The starting design was a 94-residue, three-helix minibinder against a bacterial 8-oxo-dGTP diphosphatase. Its third helix made most of the contacts, with support from the first. Structures and outcomes were all computed, so the predicted effects on binding may be mistaken.

Target: MNNSIKVTAAVIIENQRVLITQRAAHDAMGEKWEFPGGKIEPGETPQACLQRELQEELGIVAEVCDLFAVSQHAYPQFNIELSAYTAVIRSGQMTLHTHKDARWVTLDELPLFDFSAADRPIVQKLTSTTI

Starting binder: SEEEEREEDAEELQERLEKVDEVIEEVQKNKGKLSSAELREVLEYLKSSEAFLERMFKKMKREADDEESYEAVHFLRKMIKSLRRFIKKLEASV

The two are predicted to dock like this:
Amino acid sequence: MNNSIKVTAAVIIENQRVLITQRAAHDAMGEKWEFPGGKIEPGETPQACLQRELQEELGIVAEVCDLFAVSQHAYPQFNIELSAYTAVIRSGQMTLHTHKDARWVTLDELPLFDFSAADRPIVQKLTSTTI
Amino acid sequence: SEEEEREEDAEELQERLEKVDEVIEEVQKNKGKLSSAELREVLEYLKSSEAFLERMFKKMKREADDEESYEAVHFLRKMIKSLRRFIKKLEASV
């Protein structure tokens, strides 16, 4: 219905490489790859959400730019609307506060990684688009 | 049946998540206008909701056995984290 939980993800590209992160091993979904992000809180813009999540999870300050992709993901318990935005790192040393790993990978490398189902549309768009 | 129980659990979870978001939105709209008693009632409801969501998270995590169910557990964890953050903000404002 119209009750989707709204989440964001960041597509950060530097030197023809995109930042991807690996979920923590202790999670039930441990070791799946994703783009960093989180749930938009009521009253929060997607941009503010991403800035907050990137700082909390990775210790970076980012400028959120353009909407890159929107996708819908249905589960028995709820529906997710994922909005991916391009972003640029402005400052901070990347520190993994919650993730197992983070890597800068080329588009050709993306198919080598086991991405979460929710993030596969982002990967698909990146691999069908010239960076 | 087990399938009917999972459907009932899913509906109950969805309803609680929607209600929690409605409550948070109401608090945000009425920033500074709620009485101490109203804030206490909101906090009690949100903390009760956190406990419910945590119970559902543990149940779903135990039952997860495919990609879809693992992804649902992942997103529920994010929702619980978001609720905890809001509760902390609200406690600090009283």
């Amino acid at each position: 219905m119209n009750n989707s939980i709204k989440v964001t993800a960041a597509v950060i590209i530097e030197n023809q490489r995109v930042l991807i992160t690996q979920r923590a091993a202790h999670d039930a979904m441990g070791e799946k790859w994703e783009f960093p992000g989180g749930k938009i809180e009521p009253g929060e813009t997607p941009q503010a959400c991403l800035q907050r999540e990137l700082q909390e999870e990775l210790g970076i300050v980012a400028e959120v730019c353009d909407l890159f992709a929107v996708s819908q993901h249905a589960y028995p318990q709820f529906n997710i609307e994922l909005s991916a935005y391009t972003a640029v790192i402005r400052s901070g040393q990347m520190t993994l506060h919650t993730h197992k790993d983070a890597r800068w990978v080329t588009l050709d490398e993306l198919p080598l990684f086991d991405f979460s189902a929710a993030d596969r549309p982002i990967v698909q768009k990146l691999t069908s688009t010239t960076i | 049946s087990e399938e009917e129980e999972r459907e009932e659990d899913a509906e109950e979870l969805q309803e609680r998540l929607e209600k929690v978001d409605e409550v948070i939105e109401e608090v945000q709209k009425n920033k500074g206008k709620l009485s101490s008693a109203e804030l206490r009632e909101v906090l009690e409801y949100l903390k009760s909701s956190e406990a419910f969501l945590e119970r559902m998270f543990k149940k779903m995590k135990r039952e997860a056995d495919d990609e879809e169910s693992y992804e649902a557990v992942h997103f529920l964890r994010k929702m619980i984290k978001s609720l905890r953050r809001f509760i902390k903000k609200l406690e600090a404002s009283v």

Binder Phe75 sat among target Val7, Tyr75, Phe78, Ile80 and Ala118, with binder Met79 nearby against target Ile5, Lys39 and Phe78. Salt bridges flanked this nonpolar patch. The starting design served as the current lead, and every replacement was made in the binder.

The first variant was Gln28Tyr + Glu68Asp. Gln28 had grazed target Pro42 and Gly43, and Glu68 had rested on target Tyr75 and Pro76. The pair was predicted to be harmful. Tyr28 settled against Pro42 and Gly43, while the shorter Asp68 kept only Tyr75. Binder Ala10 also left Pro76, so thinner coverage of that loop may have contributed.

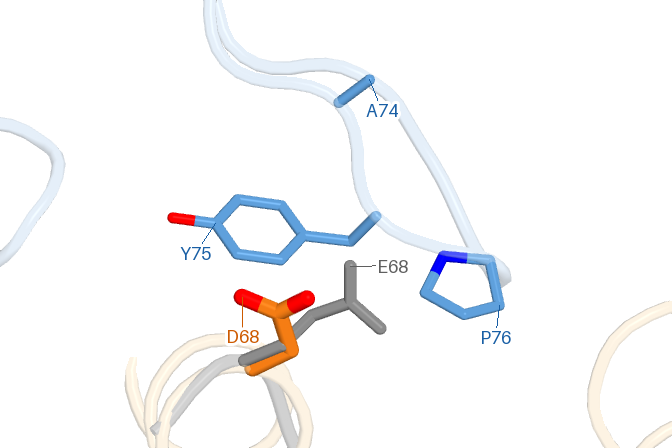
Glu68Asp beside target Ala74, Tyr75 and Pro76, with the old side chain gray, the new one orange and target residues blue. Only one of the repeated predictions is pictured each time, with dashes for its possible hydrogen bonds; the text goes by what most predictions agree on, which may be fewer bonds.

In Asp21Glu + Val73Ala, Asp21 had only brushed target Ile5, and Val73 had lain against target Met29. The prediction was that this was harmless. The longer Glu21 reached target Lys39 for a salt bridge, and Ala73 lost Met29. Either both effects were small or they cancelled.

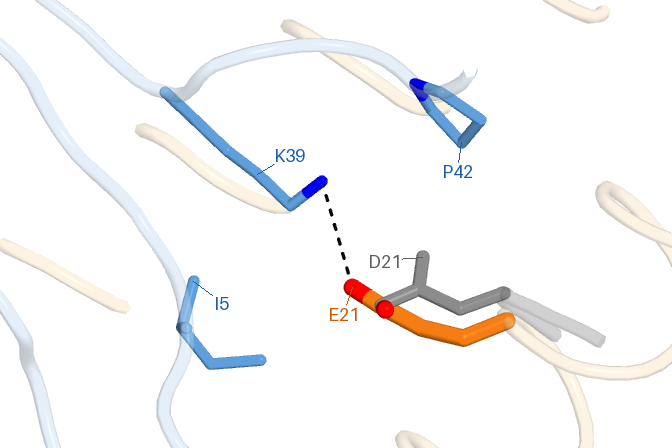
Asp21Glu near target Ile5, Lys39 and Pro42.

Gln14Thr + Val73Phe changed a glutamine that skimmed target Asn3 and Gln77, and the valine on target Met29. It was predicted to be very harmful. Thr14 hydrogen-bonded to the Gln77 backbone, but Phe73 found no stable target contact, and binder Lys89 lost its bridge to target Glu41. The bulky ring, or threonine's weak helix preference, may have shifted the helices.

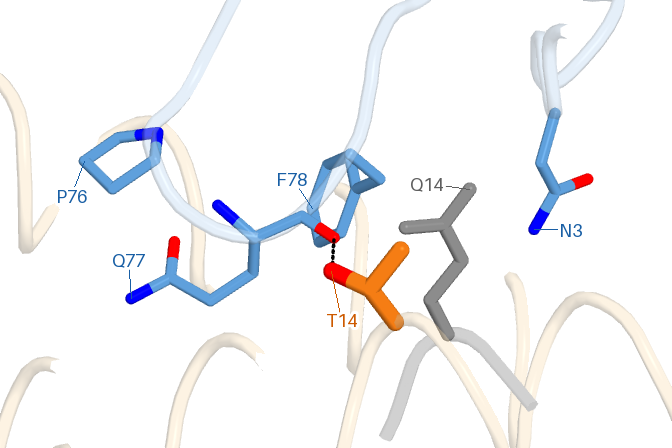
Gln14Thr with target Asn3, Pro76, Gln77 and Phe78.

Ala72 had touched target Tyr75, and Ser82 target Lys39. Replacing both, as Ala72Asn + Ser82Thr, was predicted to be strongly harmful. Yet Asn72 hydrogen-bonded to the backbone of target Gln77 and Phe78, and Thr82 added target Glu41. The contacts did not explain the loss, though both sites may be too tight for larger residues.

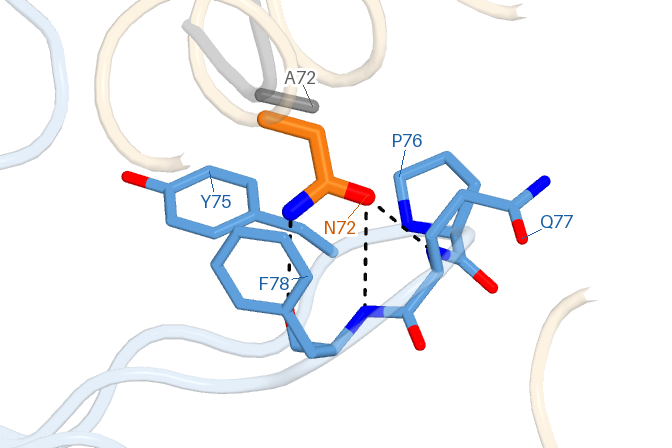
Ala72Asn against target Tyr75, Pro76, Gln77 and Phe78.

Asp21Glu + Val73Ile revisited the residues by target Ile5 and Met29, and came out harmless in the prediction. Glu21 again paired with target Lys39, and Ile73 lost Met29, suggesting that this contact was dispensable.

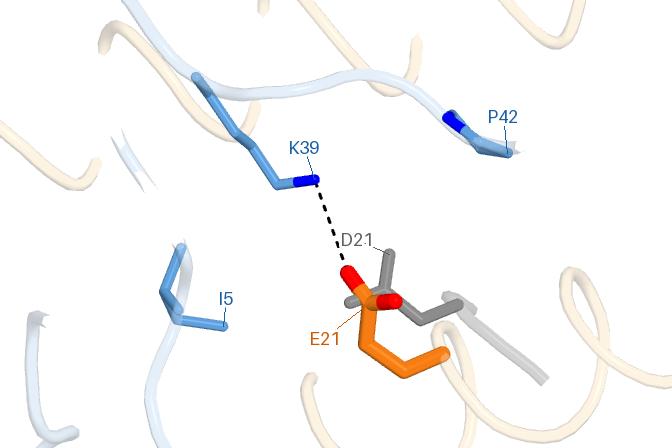
Asp21Glu alongside target Ile5, Lys39 and Pro42.

Next came Gln14Arg + Ile24Glu. Gln14 had lightly touched target Asn3 and Gln77, and Ile24 had leaned on target Pro42. The variant was predicted to be helpful and became the current lead. Arg14 hydrogen-bonded to the backbone of target Tyr75 and Pro76 and lay along Gln77, while Glu24 kept Pro42. Arginine's long reach to backbone carbonyls plausibly secured the loop, although neither replacement was tried alone.

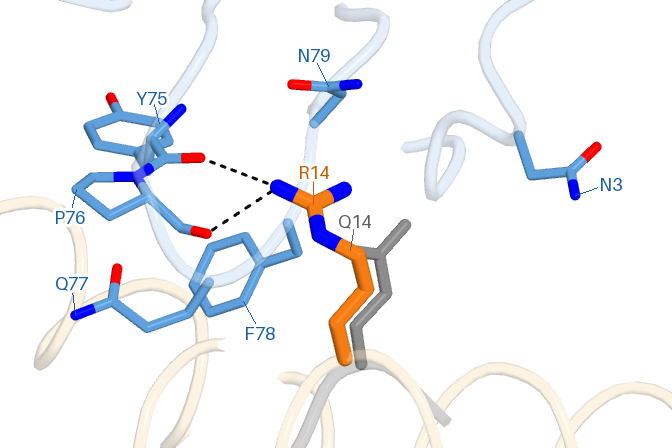
Gln14Arg with target Asn3 and the stretch from Tyr75 to Asn79.

Leu17Ile + Leu76Lys altered two leucines at target Phe78, the first in close contact and the second marginal. Relative to the new lead, it was predicted to be very harmful. Ile17 and Lys76 only grazed the ring, and binder Arg14 lost its bond to target Tyr75. Branching at 17 or charge at 76 probably disturbed this nonpolar cluster.

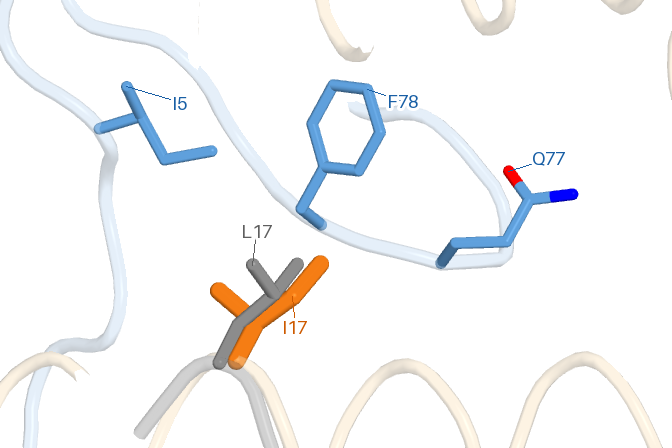
Leu17Ile near target Ile5, Gln77 and Phe78.

In the current lead, Arg77 hydrogen-bonded to target His26 and Ser82 to target Lys39. Arg77His + Ser82Trp was predicted to be severely harmful. His77 made no lasting contact. Trp82 spread over target Lys39, Glu41 and Pro42, but binder Met79 came off target Phe78, as though the large ring had propped the helix away.

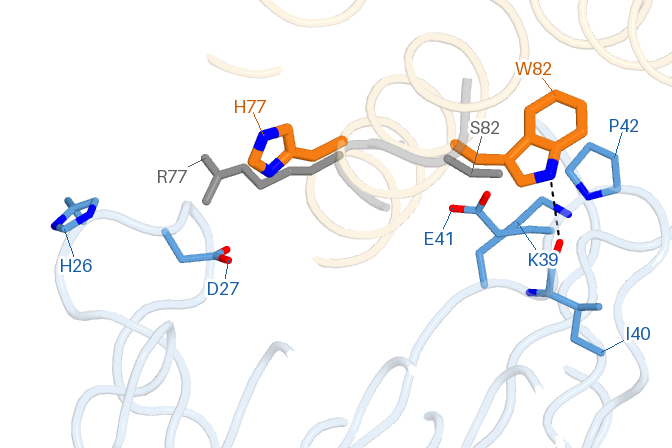
Ser82Trp and Arg77His with target His26, Asp27 and Lys39 to Pro42.

Glu71Arg + Arg77Lys replaced the salt-bridge partner of target Arg23 and the hydrogen-bond partner of target His26. A harmful effect was predicted. Arg71 hydrogen-bonded to target Tyr75 but gave up the bridge, and Lys77 hardly reached His26 or Asp27. A positive charge near Arg23 and the shorter reach at 77 could each have cost something.

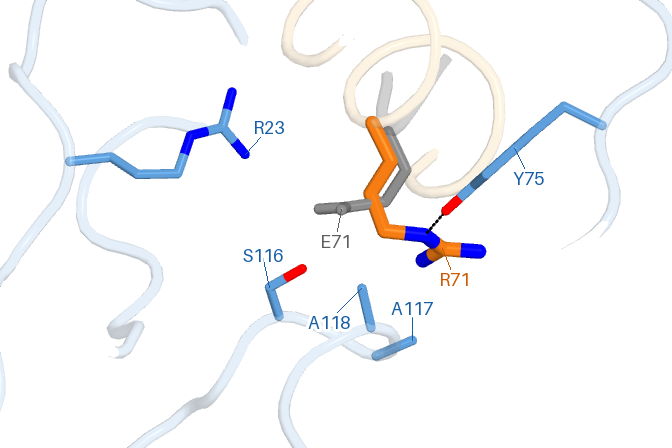
Glu71Arg among target Arg23, Tyr75, Ser116, Ala117 and Ala118.

For Glu24Phe + Lys78Ser, Glu24 had rested on target Pro42, and Lys78 had hovered near target Gly37, Gly38, Lys39 and Glu57. This was predicted to be harmful. Phe24 kept Pro42, and Ser78 only brushed Lys39. Binder Arg14 and Ser82 lost hydrogen bonds to target Tyr75 and Lys39, hinting at a shifted fit.

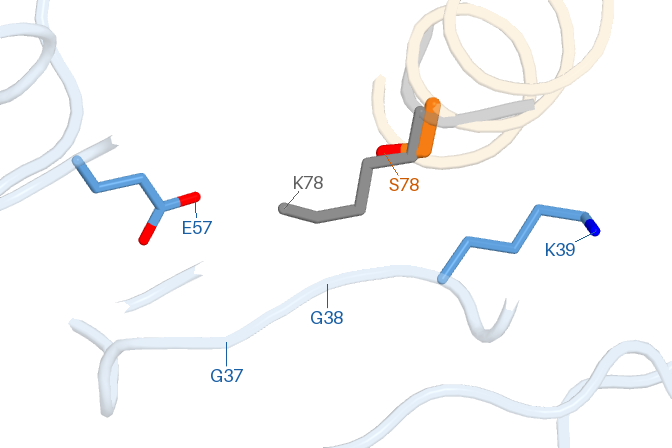
Lys78Ser by target Gly37, Gly38, Lys39 and Glu57.

Glu68Asp + Glu71Ser shortened two residues on target Tyr75, the second also bridged to target Arg23. The combination was predicted to be harmless. Asp68 nearly left Tyr75, while Ser71 hydrogen-bonded to it. The Arg23 bridge thus seemed expendable when a small polar residue took over.

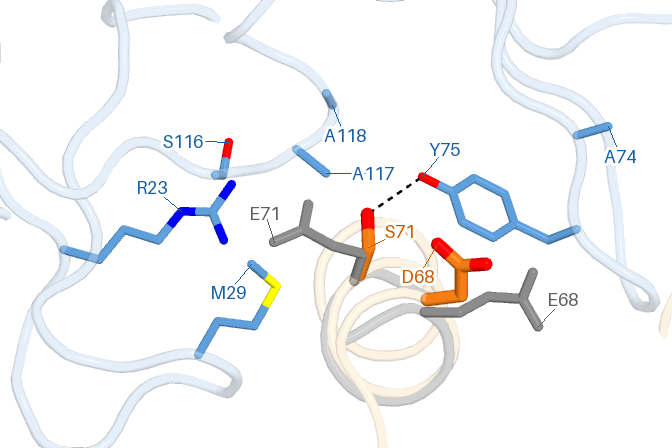
Glu71Ser and Glu68Asp with target Arg23, Met29, Ala74, Tyr75 and Ser116 to Ala118.

Glu24Lys + Glu67Tyr removed the acid on target Pro42 and the acid bridging target Lys32 and Arg120. The predicted effect was very harmful. Lys24 paired with target Glu41 but sat near the like charge of Lys39. Tyr67 made broad contacts, including hydrogen bonds to target Phe115, Ala117 and Arg120, which may have been a poor trade for the salt bridges.

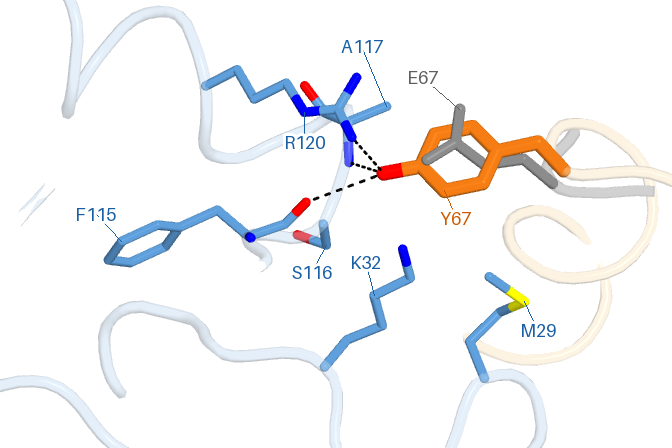
Glu67Tyr among target Met29, Lys32, Phe115 to Ala117 and Arg120.

With Leu17His + Arg77Leu, the old residues had contacted target Phe78 and His26, respectively. The variant was predicted to be harmful. His17 moved toward target Asn3 and Ile5, and Leu77 had no stable partner. The loss may reflect a polar ring displacing a nonpolar contact, the missing hydrogen bond, or both.

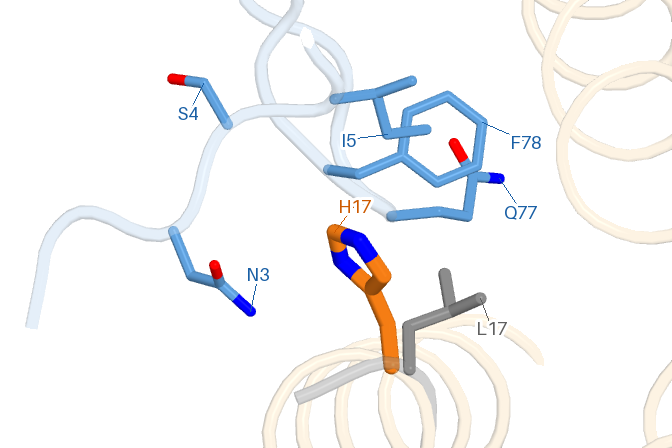
Leu17His near target Asn3, Ser4, Ile5, Gln77 and Phe78.

Leu13 had lain against target Gln77, and Lys78 loosely by target Gly37 to Lys39 and Glu57. Leu13Glu + Lys78Arg was predicted to be harmless. Glu13 kept Gln77, and Arg78 bridged target Glu34 and Glu57 and bonded to the Gly37 backbone. The cost of stripping water from these charges may have offset the gain.

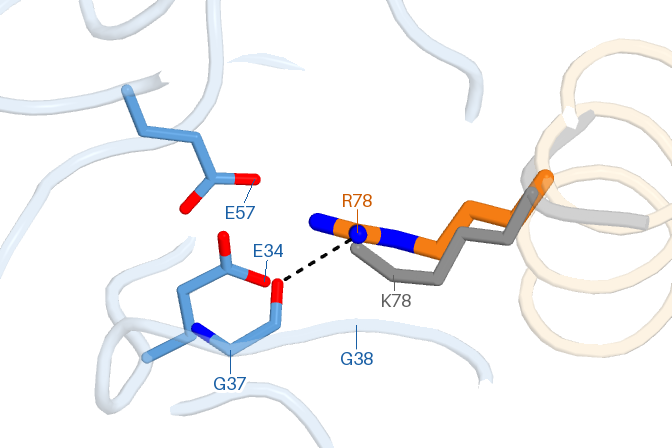
Lys78Arg with target Glu34, Gly37, Gly38 and Glu57.

Glu67Ser + Glu71Ile took away the acids paired with target Lys32, Arg120 and Arg23, and was predicted to be harmful. Ser67 touched target Met29, and Ile71 met target Tyr75 and Ala117. Since an earlier variant had tolerated losing the Arg23 bridge, the loss at 67 or the nonpolar residue at 71 was the likelier cause.

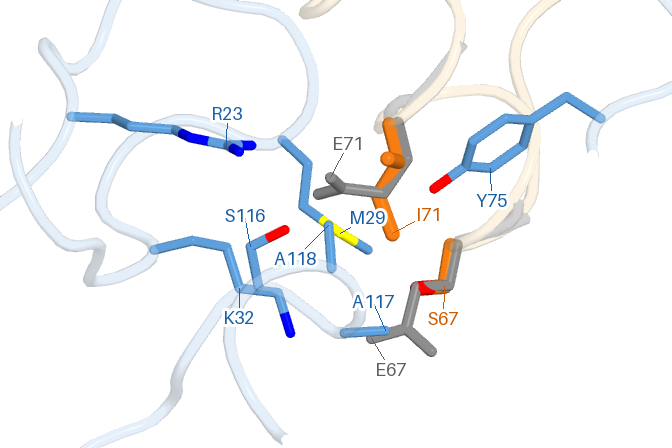
Glu71Ile and Glu67Ser with target Arg23, Met29, Lys32, Tyr75 and Ser116 to Ala118.

In Glu11Ala + Glu68His, Glu11 had lacked a stable target contact, and Glu68 had rested on target Tyr75. Predicted to be helpful, the variant became the current lead, retaining Arg14 and Glu24. His68 stayed on Tyr75 and hydrogen-bonded to the target Ala74 backbone, while binder Arg14 gained target Phe78. The loop was plausibly held better, though Ala11, still without contacts, could have helped by stabilizing its helix.

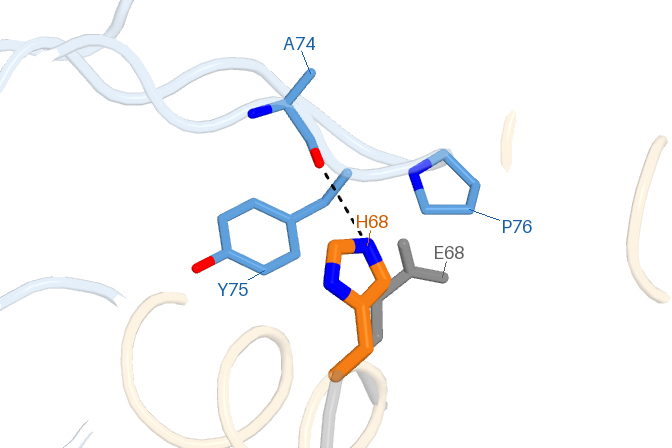
Glu68His beside target Ala74, Tyr75 and Pro76.

Glu18Gln + Leu76Met changed residues that just reached target Asn3 and Phe78. Against the updated lead, it was predicted to be harmless. Gln18 grazed target Met1, and Met76 remained at the edge of Phe78. Both replacements were conservative, which probably preserved the fit.

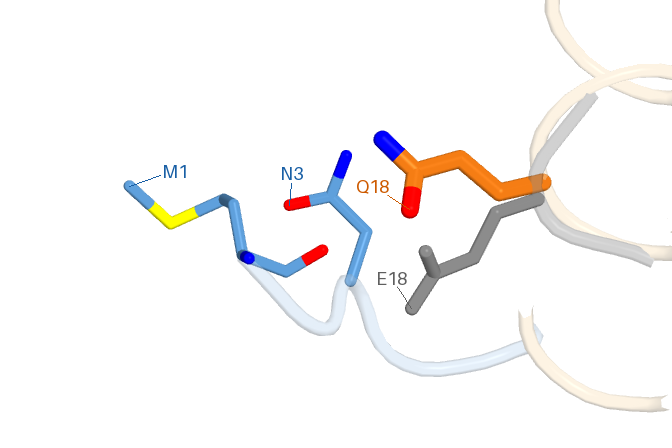
Glu18Gln near target Met1 and Asn3.

Glu67Arg + Leu76Lys replaced the acid bridging target Lys32 and Arg120, itself near target Asp114, and the leucine bordering target Phe78. It was predicted to be very harmful. Arg67 paired with Asp114 but faced Lys32, Lys76 had no stable contact, and binder Phe75 lost target Val7. Charge repulsion and a disturbed nonpolar cluster were both plausible causes.

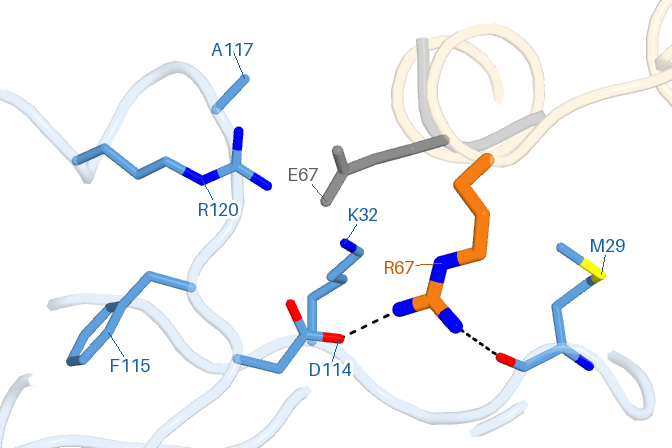
Glu67Arg among target Met29, Lys32, Asp114, Phe115, Ala117 and Arg120.

Ala10Arg + Phe75Tyr enlarged the alanine on target Pro76 and Gln77 and the phenylalanine in the nonpolar patch. The prediction was that this was harmful. Both kept their partners, but binder Arg14 lost its contacts with target Tyr75 and Phe78. Arg10 may have crowded it, or the new hydroxyl may have been buried without a partner.

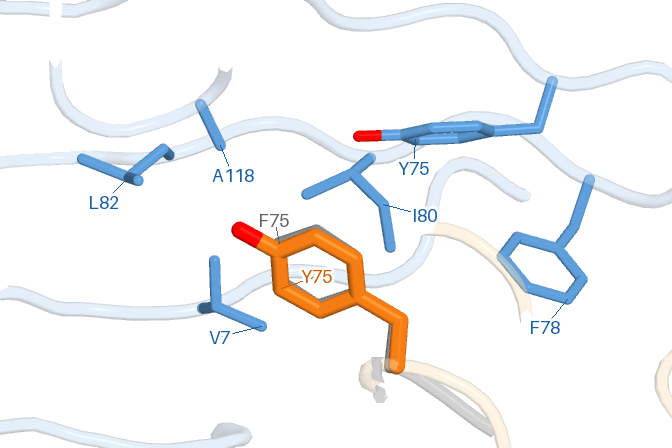
Phe75Tyr among target Val7, Tyr75, Phe78, Ile80, Leu82 and Ala118.

The best design overall carried Glu11Ala + Gln14Arg + Ile24Glu + Glu68His. It was predicted to improve on the start, and its modelled interface was confident.

Final binder: SEEEEREEDAAELRERLEKVDEVEEEVQKNKGKLSSAELREVLEYLKSSEAFLERMFKKMKREADDEHSYEAVHFLRKMIKSLRRFIKKLEASV

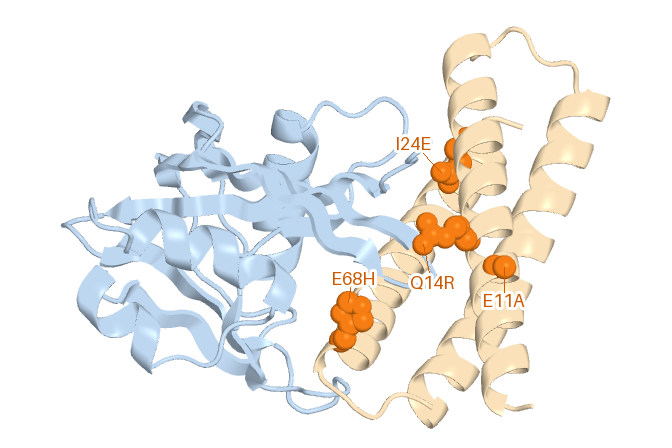
The final complex, with the target pale blue, the binder pale orange and side chains that differ from the start as orange spheres.

For this target, the predictions favored a nonpolar center, with binder Phe75, Met79 and Leu17 around target Phe78, and leucine or methionine at binder 76. They favored hydrogen bonds to the backbone of target Ala74 to Pro76, from binder Arg14 and His68. Around that center, they preferred glutamate at binder 67 for target Lys32 and Arg120, arginine at 77 for target His26 or Asp27, glutamate or serine at 71, and small residues at 72 and 82. Binder Lys81, Arg85 and Lys89 paired with target Glu56 and Glu41 but were never varied.

The predictions disfavored variants with lysine at binder 76, larger residues at 82, an aromatic ring at 24 or 73, or no acid at 67. Added contacts often brought no predicted gain. Because replacements always came in pairs, each single-position preference remained an inference.